Fitting a nanobody to a basic surface of a YlxR protein

A surface rich in arginine and lysine poses a mixed chemical problem, because its positive charges sit at the ends of long, partly hydrophobic side chains. The site considered here, on a YlxR domain-containing protein from Bacillota, combined such residues with exposed backbone in strands and loops.

Target sequence: MKVKKIPQRSCIGCGTKKDKKDLIRIVRTPDGDIVLDRTGKKAGRGAYVCDDPSCIQKAFASKSLERAFDIPVSKECKDALLEELKKS

Starting nanobody: EVQLVESGGGLVQPGGSLTLSCAASGFTFDDYDMAWYRQAPGKKRELVAYITSEGNTDYMKSVKGRFTISRDNAKNSVYLQMNSLRAEDTAVYYCAARDGYLNKDYWGQGTLVTVSS

The two are predicted to dock like this:
Amino acid sequence: MKVKKIPQRSCIGCGTKKDKKDLIRIVRTPDGDIVLDRTGKKAGRGAYVCDDPSCIQKAFASKSLERAFDIPVSKECKDALLEELKKS
Amino acid sequence: EVQLVESGGGLVQPGGSLTLSCAASGFTFDDYDMAWYRQAPGKKRELVAYITSEGNTDYMKSVKGRFTISRDNAKNSVYLQMNSLRAEDTAVYYCAARDGYLNKDYWGQGTLVTVSS
């Protein structure tokens, strides 16, 4: 028996569980690139964050991305992702 | 309990092929992203191939065109078809499942692939 049609994920910033479609998805590709996935179609290890400045700040200021992706994440990479997110 | 059991590893000559299988139990397989990782002696574990719950796939550059990941949700299984094998593909291959609701990874015990003359 299926529980639901829309999968849920936890925000890496605040831990709140939401429908996958309502979260920002960030992807680690097999080549180690960390990119924003606005379409939900990029293949790779996903990390999810609320579209909320507090959650985004928390996720990027801590080791949350590194834990979610199990690789180092540079400050340059974090800064680039934050700039992309600000450009709505 | 979540279990991932890999099989299909072995000794193969360069240029050869192998199919790895991973049988999963203990979770709702359809909702999980699945992956194959590998670890050679003295090296860090690397993400080889990824398949999302929606079926989107990607590969590390050195295996693109040679390896194909697939899933069979009816059998709770994920596969890695490895063609044109090279010595550098020698490693223990691990099946992994990502639970993005719990932010938790599950791992199999690994299956050894040796590519040697």
């Amino acid at each position: 028996m299926k529980v639901k049609k829309i999968p849920q994920r936890s925000c890496i910033g605040c831990g709140t569980k939401k429908d996958k479609k309502d979260l920002i998805r960030i992807v680690r590709t097999p080549d180690g690139d960390i990119v924003l996935d606005r379409t939900g179609k990029k293949a790779g290890r996903g990390a999810y964050v609320c579209d909320d400045p507090s959650c985004i700040q928390k996720a990027f200021a801590s080791k949350s991305l590194e834990r979610a992706f199990d690789i180092p994440v540079s400050k340059e990479c974090k800064d680039a992702l934050l700039e992309e997110l600000k450009k709505s | 309990e979540v279990q991932l059991v890999e099989s299909g590893g072995g000794l193969v000559q360069p240029g050869g092929s192998l199919t790895l299988s991973c049988a999963a139990s203990g979770f709702t397989f359809d909702d999980y992203d699945m992956a194959w990782y590998r670890q050679a002696p003295g090296k860090k574990r690397e993400l080889v191939a990824y398949i999302t719950s929606e079926g989107n796939t990607d590969y590390m550059k050195s295996v693109k065109g040679r390896f194909t990941i697939s899933r069979d949700n009816a059998k709770n299984s994920v596969y890695l078809q490895m063609n044109s094998l090279r010595a550098e593909d020698t490693a223990v291959y691990y099946c992994a499942a990502r639970d993005g609701y719990l932010n938790k990874d599950y791992w199999g015990q690994g299956t050894l692939v040796t590519v040697s003359s």

Every structure and binding outcome described here was computed rather than measured. Residues are numbered sequentially along each chain, not by an antibody scheme.

Initially, the nanobody's second binding loop, CDR2, lay against target P30 and the stretch from K41 to R45. Its third, CDR3, reached target Q8, S10, K17 and R45. Each mutant was made from, and compared with, the best design so far.

D58→G, in CDR2, left predicted affinity about the same and was not kept. The aspartate had rested against target P30 and A43, which glycine hardly reached, so that packing apparently contributed little.

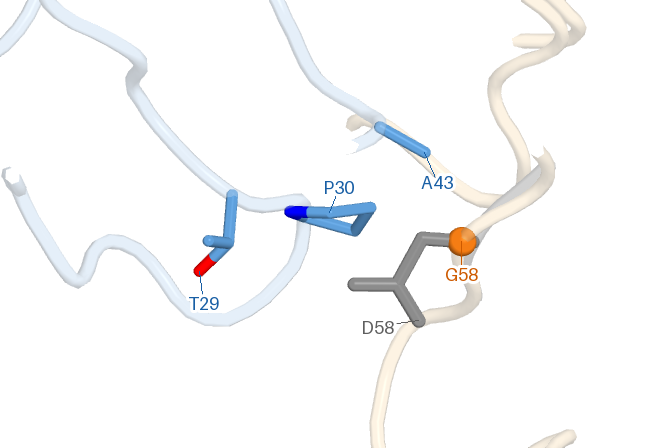
Binder D58→G beside target T29, P30 and A43, with the old side chain gray, the new one orange and target residues blue. In every panel, a dashed line is a polar contact in that particular model; only those that persist from model to model count as bonds in the text.

R98→F, in CDR3, was predicted to stabilize the complex and was carried forward. The arginine had lain against target R45, bringing like charges together. Phenylalanine preserved the packing and presumably relieved the repulsion. Elsewhere, binder D31 gained a salt bridge to target R9, and binder Y50 reached target A43.

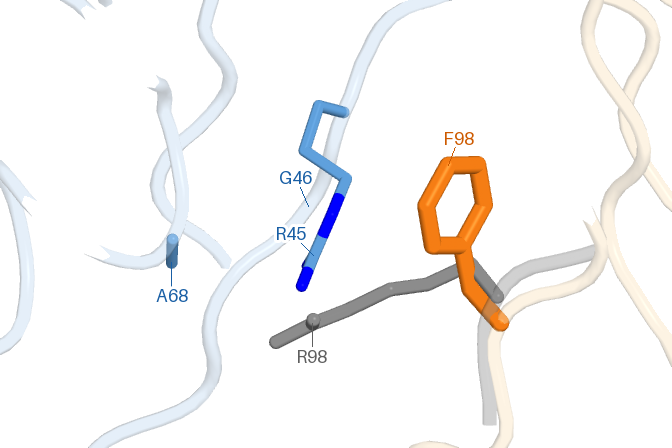
Binder R98→F with target R45, G46 and A68.

G100→E, in CDR3, made little difference to predicted binding and was set aside. Glutamate retained glycine's backbone hydrogen bond with target S10, bonded to the G46 backbone, packed against G46 and Y48, and paired with R9. However, binder D31 lost its own bridge to R9, which may have offset these gains.

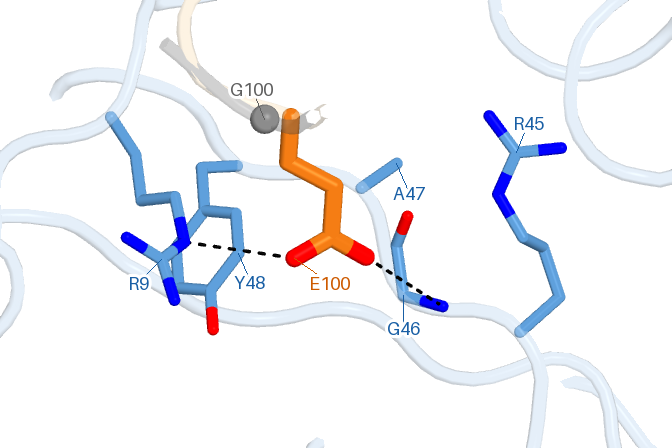
Binder G100→E with target R9, G46 and Y48.

E54→S + Y101→L was predicted to be tolerated, without benefit, and was not kept. Serine gave up a CDR2 salt bridge to target K20. In CDR3, leucine preserved tyrosine's contacts with target Q8, S10 and K17 and added R9, while binder N103 bonded to the S10 backbone. Either both substitutions mattered little or their effects cancelled.

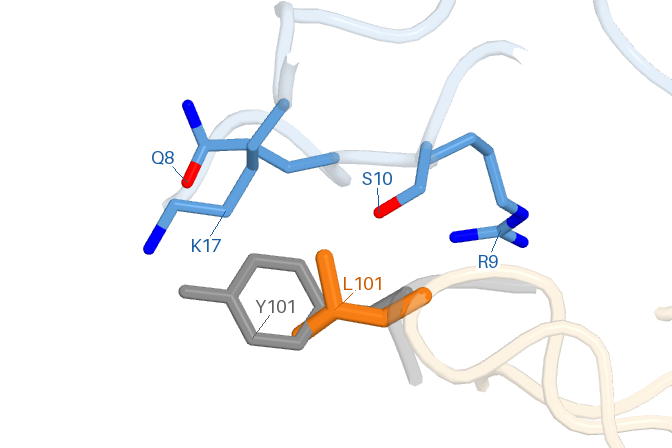
Binder Y101→L with target Q8, R9, S10 and K17.

T57→F + G100→N gave a better predicted binder, and both were retained. Position 57, in CDR2, only grazed target A43 before and after. Asparagine kept the backbone bond with target S10, added a hydrogen bond to R45 and packed against Y48. The contacts pointed toward asparagine, but neither substitution was tested alone.

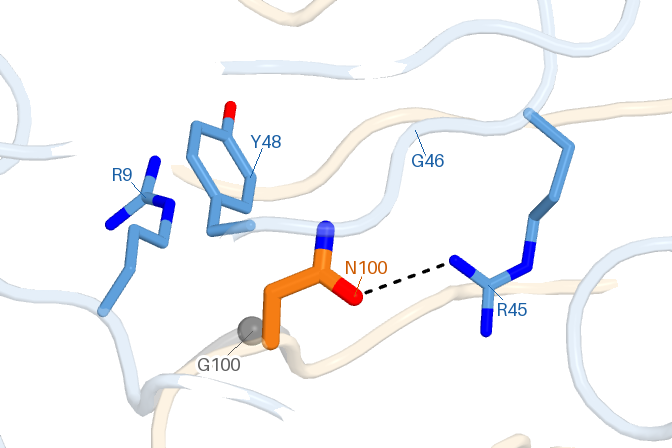
Binder G100→N with target R9, R45, G46 and Y48.

With F57→Y, predicted affinity held steady, and phenylalanine stayed. Both rings merely brushed target A43, so the added hydroxyl had no evident partner.

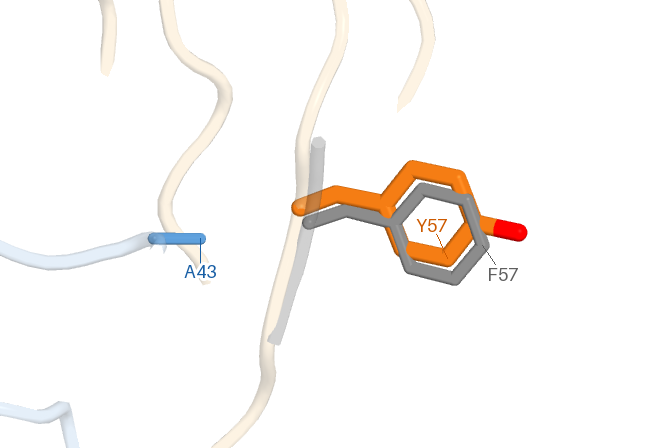
Binder F57→Y with target A43.

D58→W was predicted to be severely damaging and was rejected. The mutant could not be placed reliably on the target, leaving its contacts unknown. Since glycine had been tolerated, the space beside target P30 and A43 may simply have been too small for tryptophan.

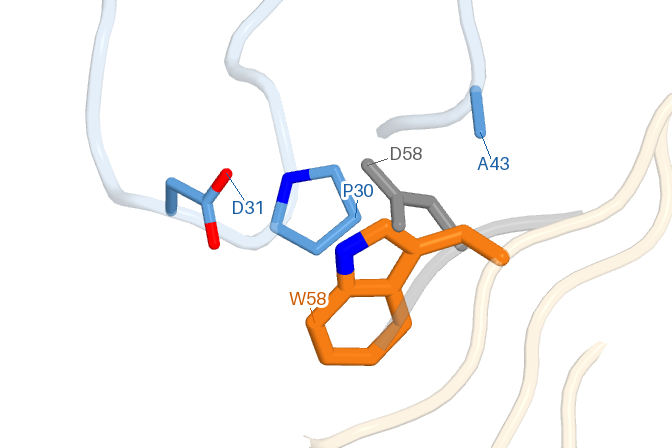
Binder D58→W with target P30, D31 and A43.

The reversion F98→R lowered predicted affinity and was discarded. Positive charge again lay beside target R45. Although binder Y37 gained a hydrogen bond to that arginine, binder D33, Y50 and T52 lost interactions with target R25, G44 and A43, respectively. The result supported charge repulsion as the liability at position 98.

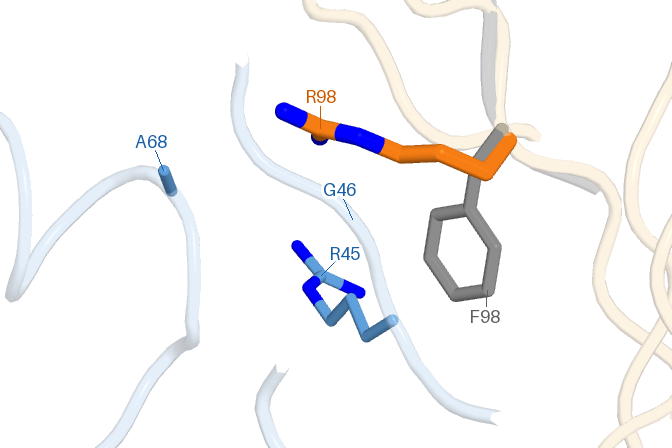
Binder F98→R with target R45, G46 and A68.

T52→A, in CDR2, was predicted to destabilize the complex greatly, so threonine stayed. It had packed against target A43, whereas alanine made no lasting contact. The salt bridge from binder D33 to target R25 also disappeared, though binder N56 bonded to the target K41 backbone. These modest changes did not fully explain the penalty; threonine may also have supported the loop's shape.

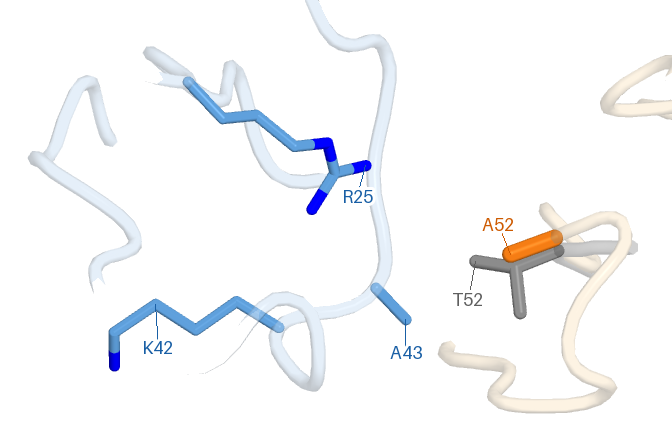
Binder T52→A with target R25, K42 and A43.

N56→Q, in CDR2, was predicted to be neutral and was not adopted. Both amides lay against target K41, and the extra methylene brought no new interaction.

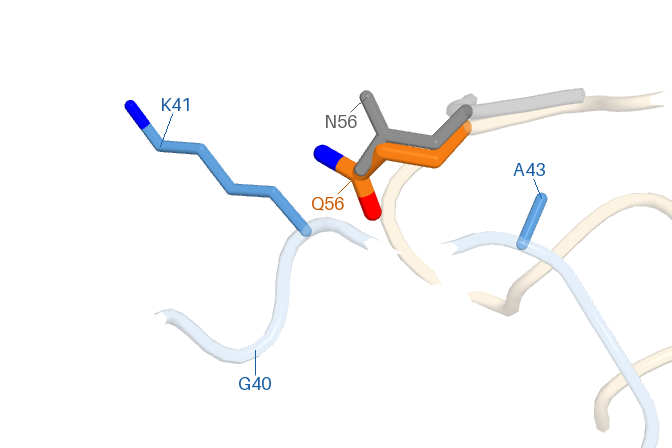
Binder N56→Q with target G40, K41 and A43.

D58→E + Y101→P gave a far poorer predicted binder and was rejected. Glutamate packed against target P30 and A43 as aspartate had. Proline, however, abandoned target Q8, S10 and K17 for A47 and A68, and neighboring binder N100 lost its hydrogen bonds to target S10 and R45. Proline restricts the backbone and lacks an amide hydrogen, so it plausibly displaced CDR3, although its effect was not isolated.

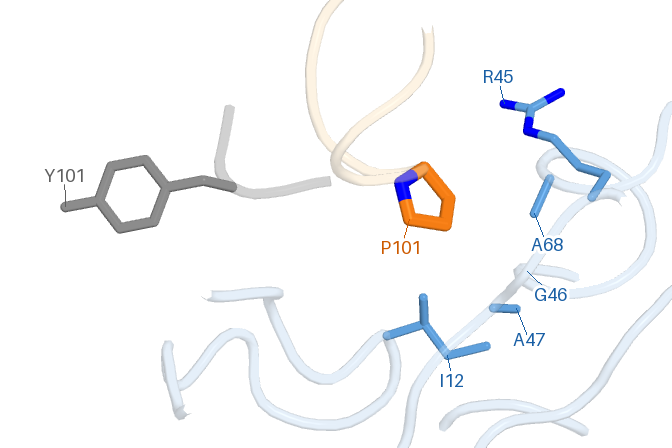
Binder Y101→P, with the old binder laid onto the new pose, near target I12, R45, A47 and A68.

D58→N + F98→R was predicted to bind worse and was dropped. Asparagine maintained the packing against target P30 and A43 and added a bond to the A43 backbone. The other contact changes matched those of F98→R alone, suggesting that this bond could not compensate for renewed repulsion from target R45.

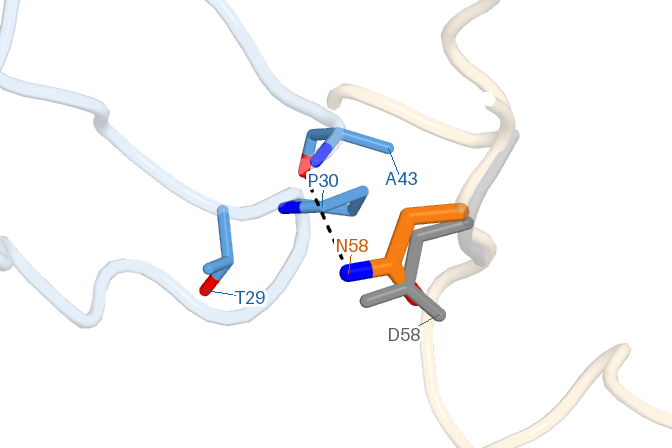
Binder D58→N with target T29, P30 and A43.

With Y50→E, in CDR2, predicted affinity fell sharply, and the mutant was discarded. Tyrosine had covered target A43, G44 and R45 and bonded to the G44 backbone. Glutamate bonded to the backbones of G44 and R45 but packed only against G44. It formed no salt bridge, so the cost of partly burying its charge probably went unpaid.

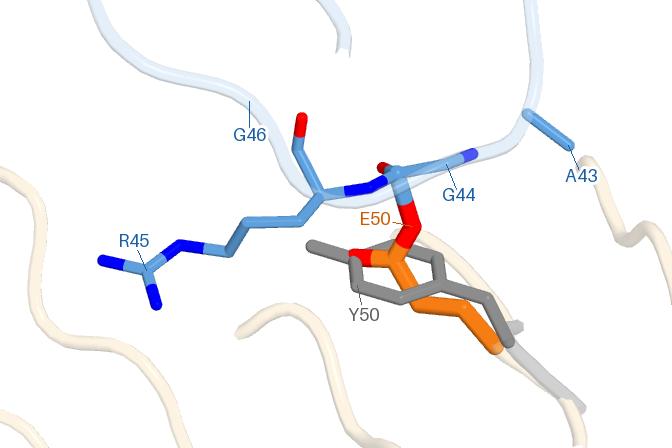
Binder Y50→E with target A43, G44 and R45.

With Y50→I, predicted affinity rose, and this mutant became the best design so far. Isoleucine packed against target G44 and R45 without tyrosine's hydrogen bond. Binder N56 gained contact with target A43 and a bond to the K41 backbone, while binder N100 bonded to the target G46 backbone. A compact hydrophobic residue may have let both loops settle more favorably. Binder T52 lost its packing against target A43, suggesting that this contact alone did not account for threonine's importance.

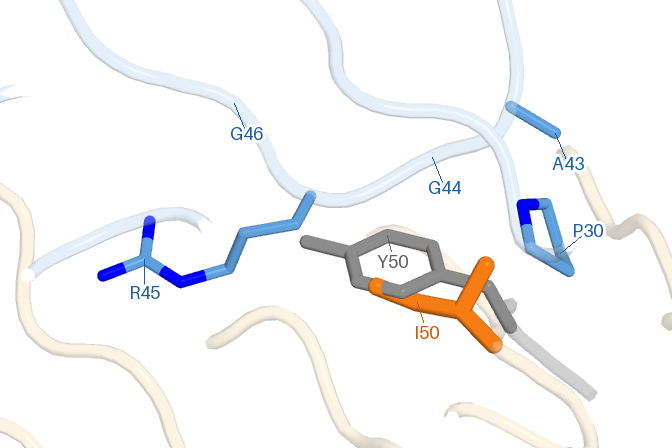
Binder Y50→I with target P30, A43, G44 and R45.

D105→Y, in CDR3, was predicted to be damaging and was not kept. Aspartate had formed a salt bridge with target R45. Tyrosine instead packed against R45 and A68 and bonded to the A68 backbone, apparently a poor exchange for charge pairing.

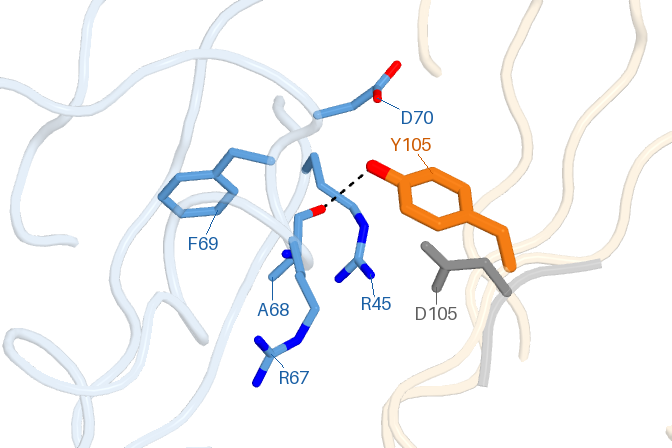
Binder D105→Y with target R45, A68 and D70.

Y101→K was predicted to bind about equally well, and tyrosine stayed. Lysine preserved the packing against target Q8 and K17 and the backbone-mediated bond to S10, although binder N100 lost its bond to target G46. As with leucine earlier, an aromatic ring seemed unnecessary here.

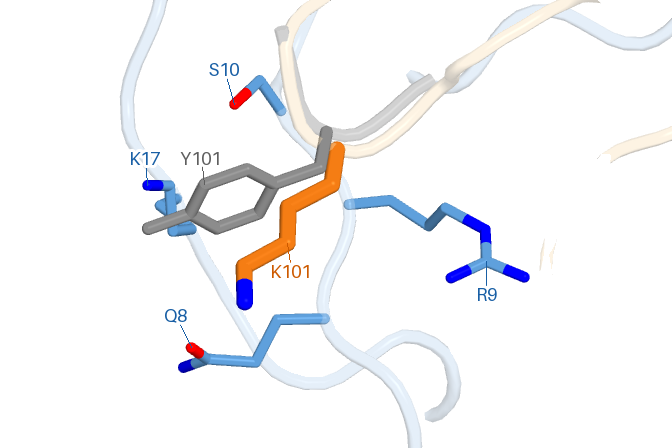
Binder Y101→K with target Q8, R9, S10 and K17.

N100→L + N103→Y, both in CDR3, was predicted to destabilize the complex and was rejected. Leucine kept the backbone bond with target S10 and packed against G46 and Y48, but lost asparagine's bond to G46. Position 103, previously at the fringe, now packed against target S10, I12 and A47 and bonded to the S10 and Y48 backbones. Binder N56 switched its bond from target K41 to G40. The contacts did not clearly explain the decline, and neither substitution could be blamed alone.

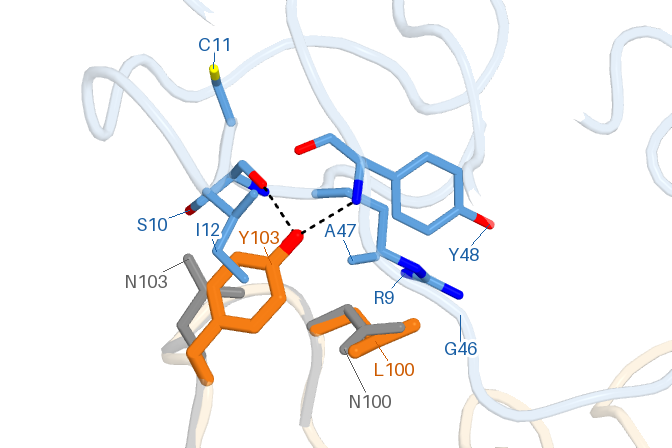
Binder N100→L + N103→Y with target S10, I12, G46, A47 and Y48.

The best design overall carried Y50→I + T57→F + R98→F + G100→N. It was predicted to bind far better than the starting nanobody, and its interface was modelled with confidence.

Final nanobody: EVQLVESGGGLVQPGGSLTLSCAASGFTFDDYDMAWYRQAPGKKRELVAIITSEGNFDYMKSVKGRFTISRDNAKNSVYLQMNSLRAEDTAVYYCAAFDNYLNKDYWGQGTLVTVSS

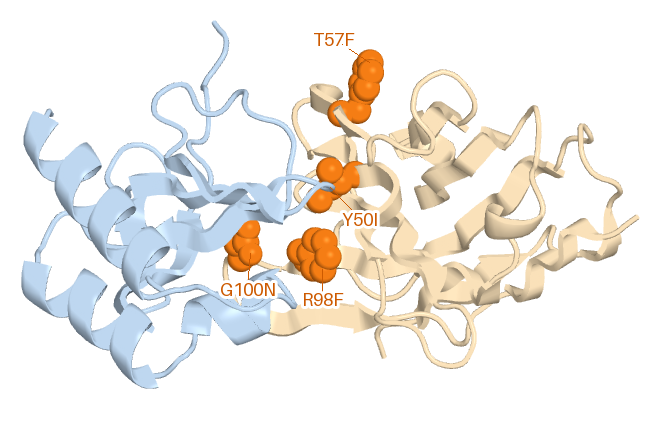
The whole final complex, with the target pale blue, the binder pale orange and side chains that differ from the start as orange spheres.

The predictions favored surrounding target R45 with complementary groups: a compact hydrophobic side chain at binder position 50, an uncharged aromatic at 98 and a carboxylate at 105. They also favored a CDR3 backbone able to bond with target S10 through positions 100 and 101. Asparagine at 100 was advantageous in company with phenylalanine at 57, while 101 accepted tyrosine, leucine or lysine. In CDR2, they favored keeping threonine at 52 and a small residue at 58.

The changes to avoid, by the same predictions, were arginine at 98, glutamate at 50, alanine at 52, tryptophan at 58, loss of the acid at 105 and probably proline at 101. Despite the site's positive charge, added acids brought no predicted gain, and extra contacts did not reliably make a better predicted binder.